# Nanobody Edits at a Winged Helix-Turn-Helix Domain

A phenylalanine near the end of a helix is the most distinctive residue of the site studied here, where it lies among other nonpolar side chains and close to an arginine. The target was a winged helix-turn-helix domain-containing protein from Micrococcaceae, possibly one domain of a longer chain, and the binder was a nanobody (VHH). All structures and binding effects were model predictions, and experiments might show something different.

Target sequence: MSNILMNRTRSQIVRFLLKNGPSTCGEIGAELQASTSTIRRQLNFLGNAGLVQRASNQFTASPENVQRQTDDFAATFHCPVMQQDGLAPMN

Starting nanobody: QVQLVESGGGLVQAGDSLRLSCAASGRTVTFALMGWFRQAPGKERERVASIRVDTGITDYADSVKGRFTISRDNAKRTLYLQMNTLKPEDTAVYYCAAIAGFLSLYWGQGTQVTVSS

The two are predicted to dock like this:
Amino acid sequence: MSNILMNRTRSQIVRFLLKNGPSTCGEIGAELQASTSTIRRQLNFLGNAGLVQRASNQFTASPENVQRQTDDFAATFHCPVMQQDGLAPMN
Amino acid sequence: QVQLVESGGGLVQAGDSLRLSCAASGRTVTFALMGWFRQAPGKERERVASIRVDTGITDYADSVKGRFTISRDNAKRTLYLQMNTLKPEDTAVYYCAAIAGFLSLYWGQGTQVTVSS
């Protein structure tokens, strides 16, 4: 299963919510220049993955869960530990 | 706001080369990690190449080692992927991704690369 944040719109939504706090679909759609139906669909994916919670008509992102997903993804960018054979670790 | 925009994709023949570009626009953000990912039809998105911005350390998927080269131009805030000796199995949508500090993961829209036999 690929990381839920391997999607441009979902990454944008999460970043918006972490910056602005509780927000409606309309507020997110206005910022991202996307329809409310597109935003609602992506918020459903994020909610099912535990990254976003809904209270009434507002959505919030979980900083802890977003950080975990981002850290998991960032691990795919780094050189593997085996590439430092015979060399001291970084700093 | 920060946006990543890929370009340089297209239709080419097996054995050809292409260079992909990923330009960062908008608010200035210092990226720590950048990379190229690709997704072929019906497959999961996979890492192709990555670079650590401050050190220049790179990593490549085994399937592209020796054929693809990732590089960066700091002055232009642009990430590149030089793709040589292209094969039909390299056909995919290629995505630029970047991480800038805490909780800041950015993706481009993708650019299609199609390699015909």

Numbering ran sequentially along each chain and followed no antibody scheme. Every edit was made in the nanobody, and each mutant was compared with the parent sequence, the best design up to that point.

## 1. G35P

G35 in CDR1 only grazed target F77. Replacing it with proline was computed to be unfavorable. The mutant could not be placed reliably on the target, perhaps because proline strained the backbone or crowded a tight space.

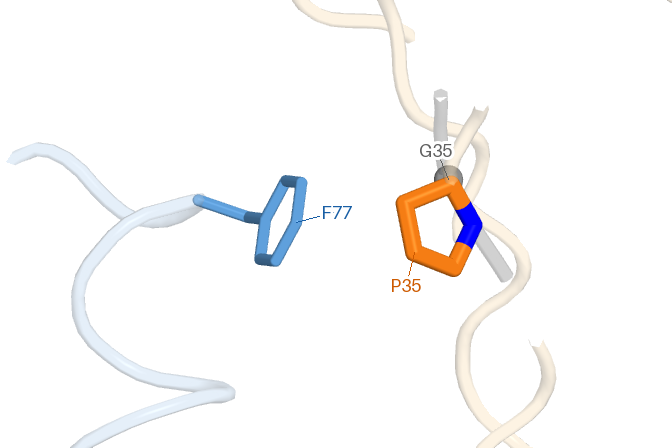
G35P beside target F77, with the old side chain in gray, the new one in orange and the target in blue. These views use one predicted model apiece and draw its polar contacts as dashes; the text follows the consensus of the predictions, so the two can differ.

## 2. L105M

L105 in CDR3 lay against target L5 and F73, and its backbone hydrogen-bonded to target R15. Methionine was predicted to be neutral, so leucine stayed. It preserved these contacts and added target T70, apparently serving as an equivalent nonpolar filler.

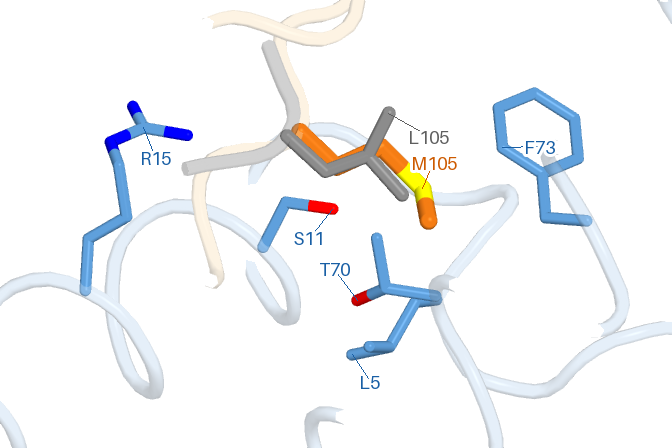
L105M with target L5, S11, R15, T70 and F73.

## 3. A97Y

A97 in CDR3 rested on target F73. With tyrosine there, the modelled interface deteriorated severely. No dependable binding geometry emerged, suggesting that the space over F73 could hold a methyl group but not another ring.

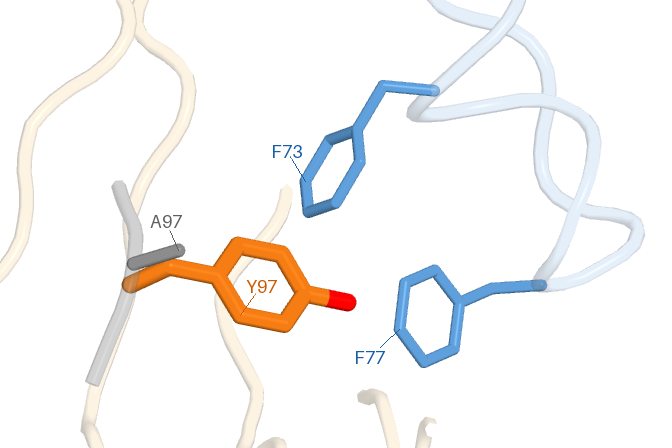
A97Y with target F73 and F77.

## 4. L33K

L33 in CDR1 contacted target A74 and F77. The lysine mutant came out behind in the prediction. It retained F77 but lost A74, the nanobody shifted, and its W107 left target N7. A flexible, charged side chain probably covered this nonpolar patch less well.

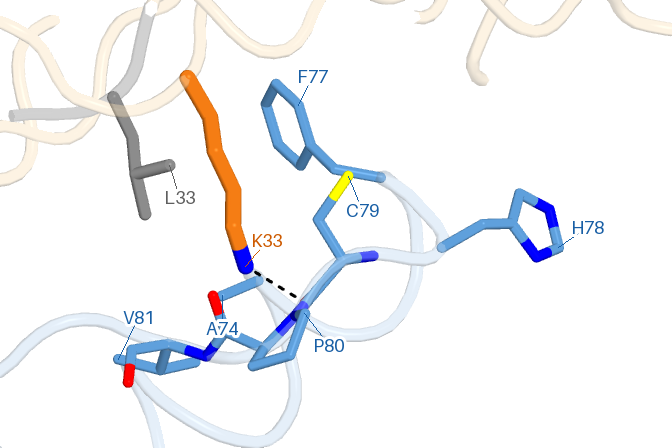
L33K with target A74, F77 and the loop from H78 to V81.

## 5. L105R

Arginine replaced the CDR3 leucine that touched target L5 and F73. The mutant scored far below the parent sequence, and its placement was uncertain. Burying a positive charge among nonpolar residues, close to target R15, was the likely cost.

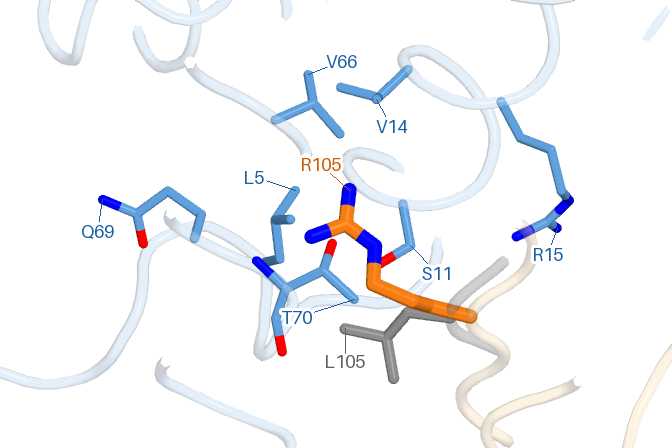
L105R superposed on the parent pose, with target L5, S11, V14, R15, V66 and T70.

## 6. Y106I

Y106 in CDR3 leaned on target R15. Isoleucine was predicted to be deleterious, and the model settled on no trustworthy complex. An aromatic face can stack against arginine, an interaction that isoleucine may have been unable to replace.

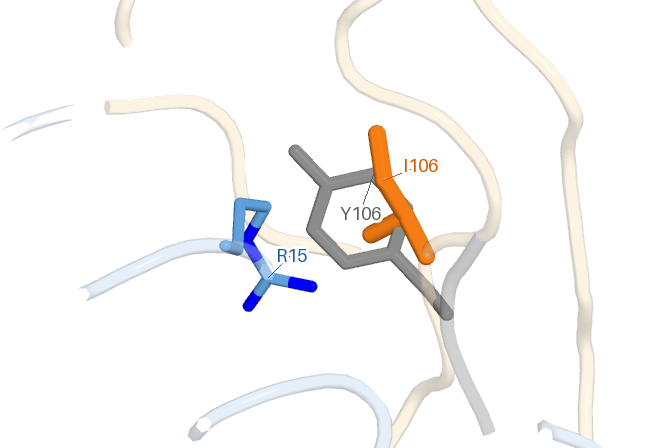
Y106I beside target R15.

## 7. G35K

Lysine was introduced at the CDR1 glycine that skimmed target F77. This mutant came out far behind in the prediction, without a credible binding arrangement. Together with the proline result, this suggested little room for a side chain, with charge a possible further penalty.

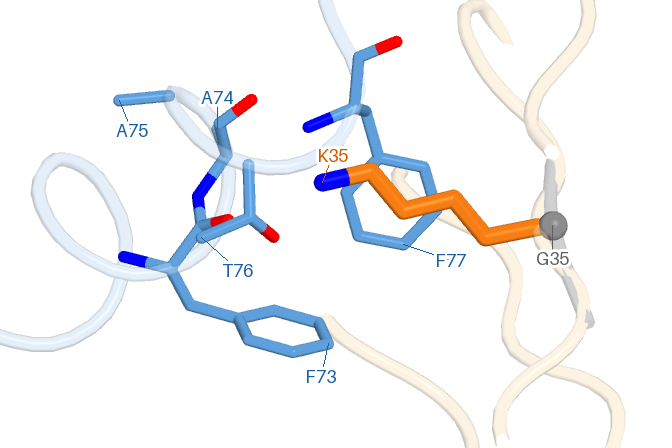
G35K superposed on the parent pose, with target residues F73 to F77.

## 8. L105W

The CDR3 leucine over target L5 and F73 next became tryptophan. The mutant scored level with the parent sequence and was not retained. The indole kept those partners, reached target V14 and V66, and hydrogen-bonded to S11, while the backbone of binder L103 bonded to target Q67. Binder W107, however, lost target N7 and its backbone bond to R8, so gains and losses may have cancelled.

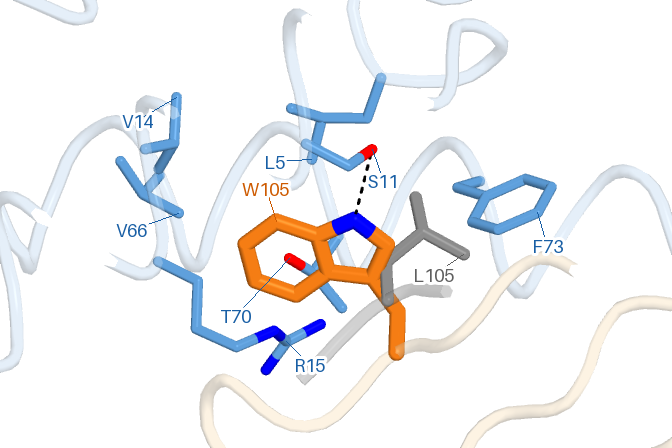
L105W with target L5, S11, V14, R15, V66, T70 and F73.

## 9. S104G

S104 in CDR3 had no consistent contact with the target. On its replacement by glycine, the modelled interface improved, and S104G entered the parent sequence. Glycine itself merely brushed target R15 and T70, but binder L103 gained a backbone hydrogen bond to R15 and binder L105 reached T70. Contacts from L103 to target Q67 and from binder W107 to target N7 were lost. Glycine's backbone freedom probably let its neighbors settle more closely.

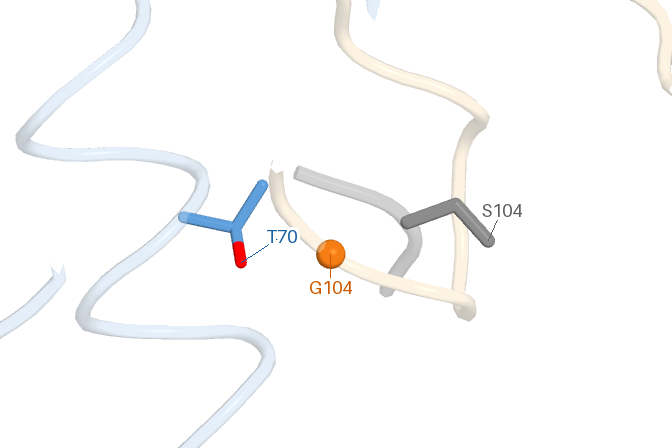
S104G beside target T70.

## 10. L103M

L103 in CDR3 now engaged target R15 through a backbone hydrogen bond. Methionine was predicted to be beneficial and was carried forward. It kept the bond and laid its side chain along target R15 and L18, plausibly because a longer, unbranched chain could follow that helix surface. Elsewhere, binder E44 gained contact and a hydrogen bond with target M1, while binder L33 lost target A74.

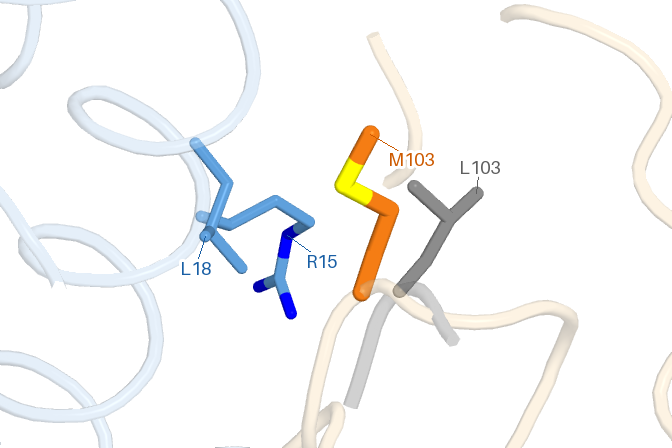
L103M with target R15 and L18.

## 11. F102I

F102 in CDR3 made only glancing contact with target L18 and Q67. The isoleucine mutant scored below the parent sequence. Its own contacts were equally faint, and binder L33 regained target A74, but binder M103 lost target L18. The ring may have helped to position the adjacent methionine.

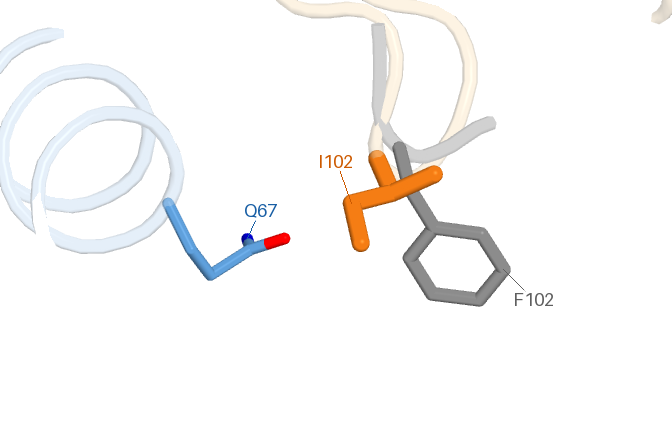
F102I beside target Q67.

## 12. G35P

Proline was tested again at G35, which still lay at the fringe of target F77 in the updated parent sequence. The edit was computed to be unfavorable. Proline did press against F77, but binder R47 lost its hydrogen bond to the target T76 backbone, and binder E44 released target M1. Filling this gap seemed to disturb the surrounding framework contacts.

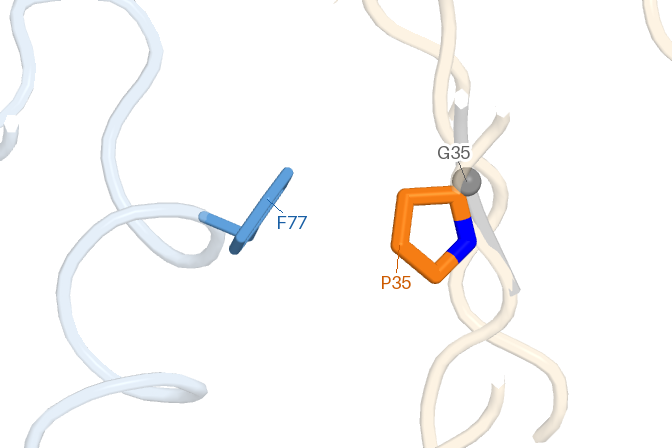
G35P beside target F77.

## 13. I99F

I99 in CDR3 sat against target T70, F73 and A74. Phenylalanine was predicted to be strongly deleterious. It kept T70 and A74 but lost F73. Binder M103 also left target L18, although binder E44 bonded to the target S2 backbone. The ring probably fitted this helix face less well than the compact, branched isoleucine.

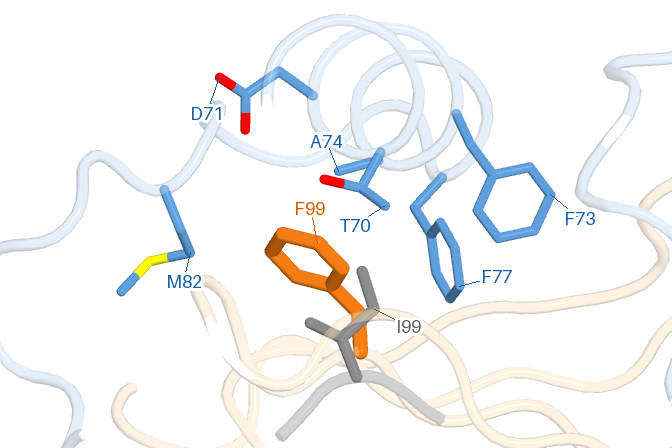
I99F with target T70, D71, F73, A74, F77 and M82.

## 14. L105F

L105 in CDR3, by now touching target L5, T70 and F73, was changed to phenylalanine. The modelled interface deteriorated sharply. The ring kept the same partners and the backbone bond to target R15, but binder I99 lost target T70 and binder M103 lost target L18. Bulk alone was an inadequate explanation, since tryptophan had been tolerated, although in an earlier parent sequence. The remodelled loop may have become less accommodating.

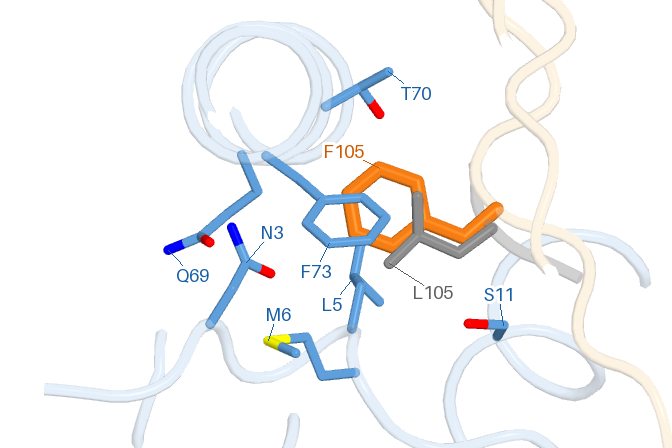
L105F with target L5, M6, S11, T70 and F73.

## 15. I99M

Methionine replaced the CDR3 isoleucine lying on target T70, F73 and A74. The mutant scored far below the parent sequence, yet kept all these partners. Binder L33 regained target A74, while binder E44 and D59 lost packing against target M1 and H78, respectively. These changes hardly explained so large a drop, but both edits at this position suggested a need for isoleucine's β-branched shape.

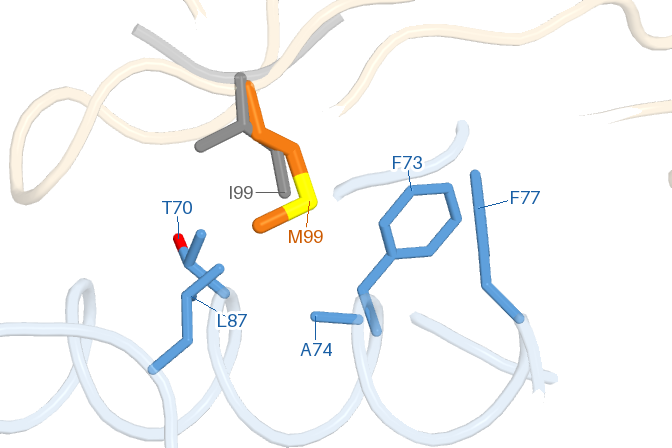
I99M with target T70, F73, A74, F77 and L87.

## 16. L33V

L33 in CDR1, which now contacted target F77, was shortened to valine. This mutant came out behind in the prediction, despite keeping F77 and adding target H78. The contacts offered no clear reason, though leucine's particular shape may have mattered, as lysine had also fared worse.

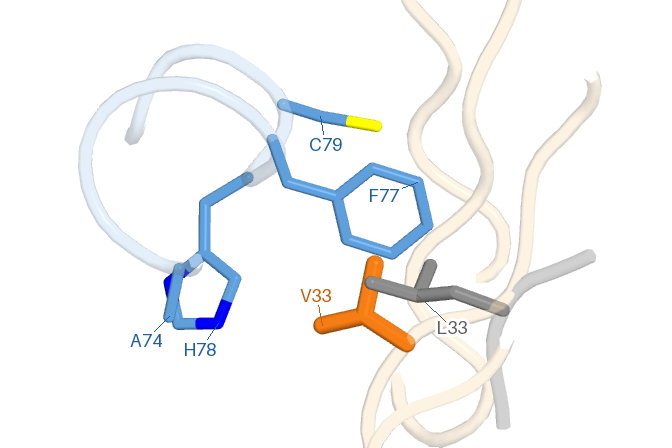
L33V with target A74, F77, H78 and C79.

## 17. L105P

Proline took the place of the CDR3 leucine touching target L5, T70 and F73. The edit was computed to be favorable and was kept. Proline retained L5, F73 and the backbone bond to target R15, exchanging T70 for S11. Binder L33 regained target A74, binder R52 reached target V81, and binder I99 moved from target T70 to F77, while binder E44 lost target M1. The ring may have fixed the loop in a suitable conformation while still supplying a nonpolar surface.

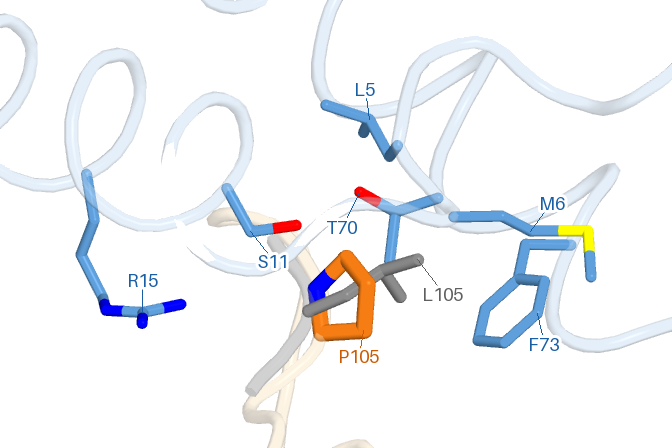
L105P with target L5, M6, S11, R15, T70 and F73.

## What the predictions favored

The best design combined L103M, S104G and L105P. It scored far above the starting nanobody, and its interface was modelled with confidence.

Final nanobody: QVQLVESGGGLVQAGDSLRLSCAASGRTVTFALMGWFRQAPGKERERVASIRVDTGITDYADSVKGRFTISRDNAKRTLYLQMNTLKPEDTAVYYCAAIAGFMGPYWGQGTQVTVSS

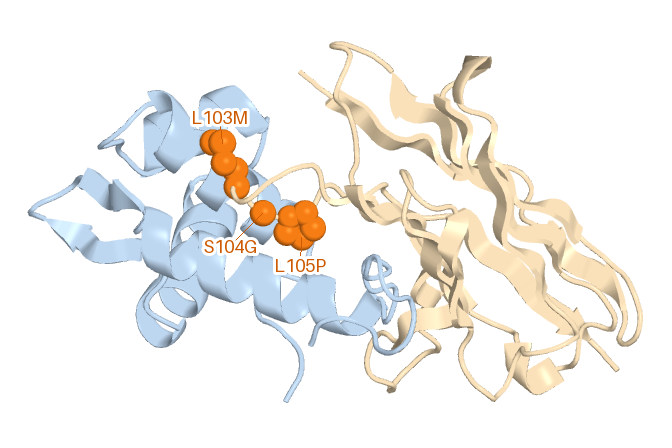
The final complex, with the target in pale blue, the nanobody in pale orange and the side chains that differ from the start as orange spheres.

The predictions favored close nonpolar coverage of target F73, A74 and F77, supplied by binder L33, F37, I99, P105 and W107. Leucine was preferred at binder position 33 and isoleucine at 99, where even other hydrophobic residues were predicted to be deleterious. Nearby positions 35 and 97 did best as glycine and alanine. Framework W107 also held target L5, M6 and R8, and binder R47 and S50 bonded to the backbone of target T76 and F77, although these binder positions were never varied.

Around target R15, the predictions favored a CDR3 that offered backbone hydrogen bonds: methionine at 103 reaching target L18, glycine at 104 and proline at 105, flanked by aromatic residues at 102 and 106. They disfavored positive charge at binder positions 33, 35 and 105, added bulk at 35 and 97, and phenylalanine at 99 or 105. Extra contacts from the edited residue were not enough, and the favored edits appeared to work by fitting the whole loop to the target.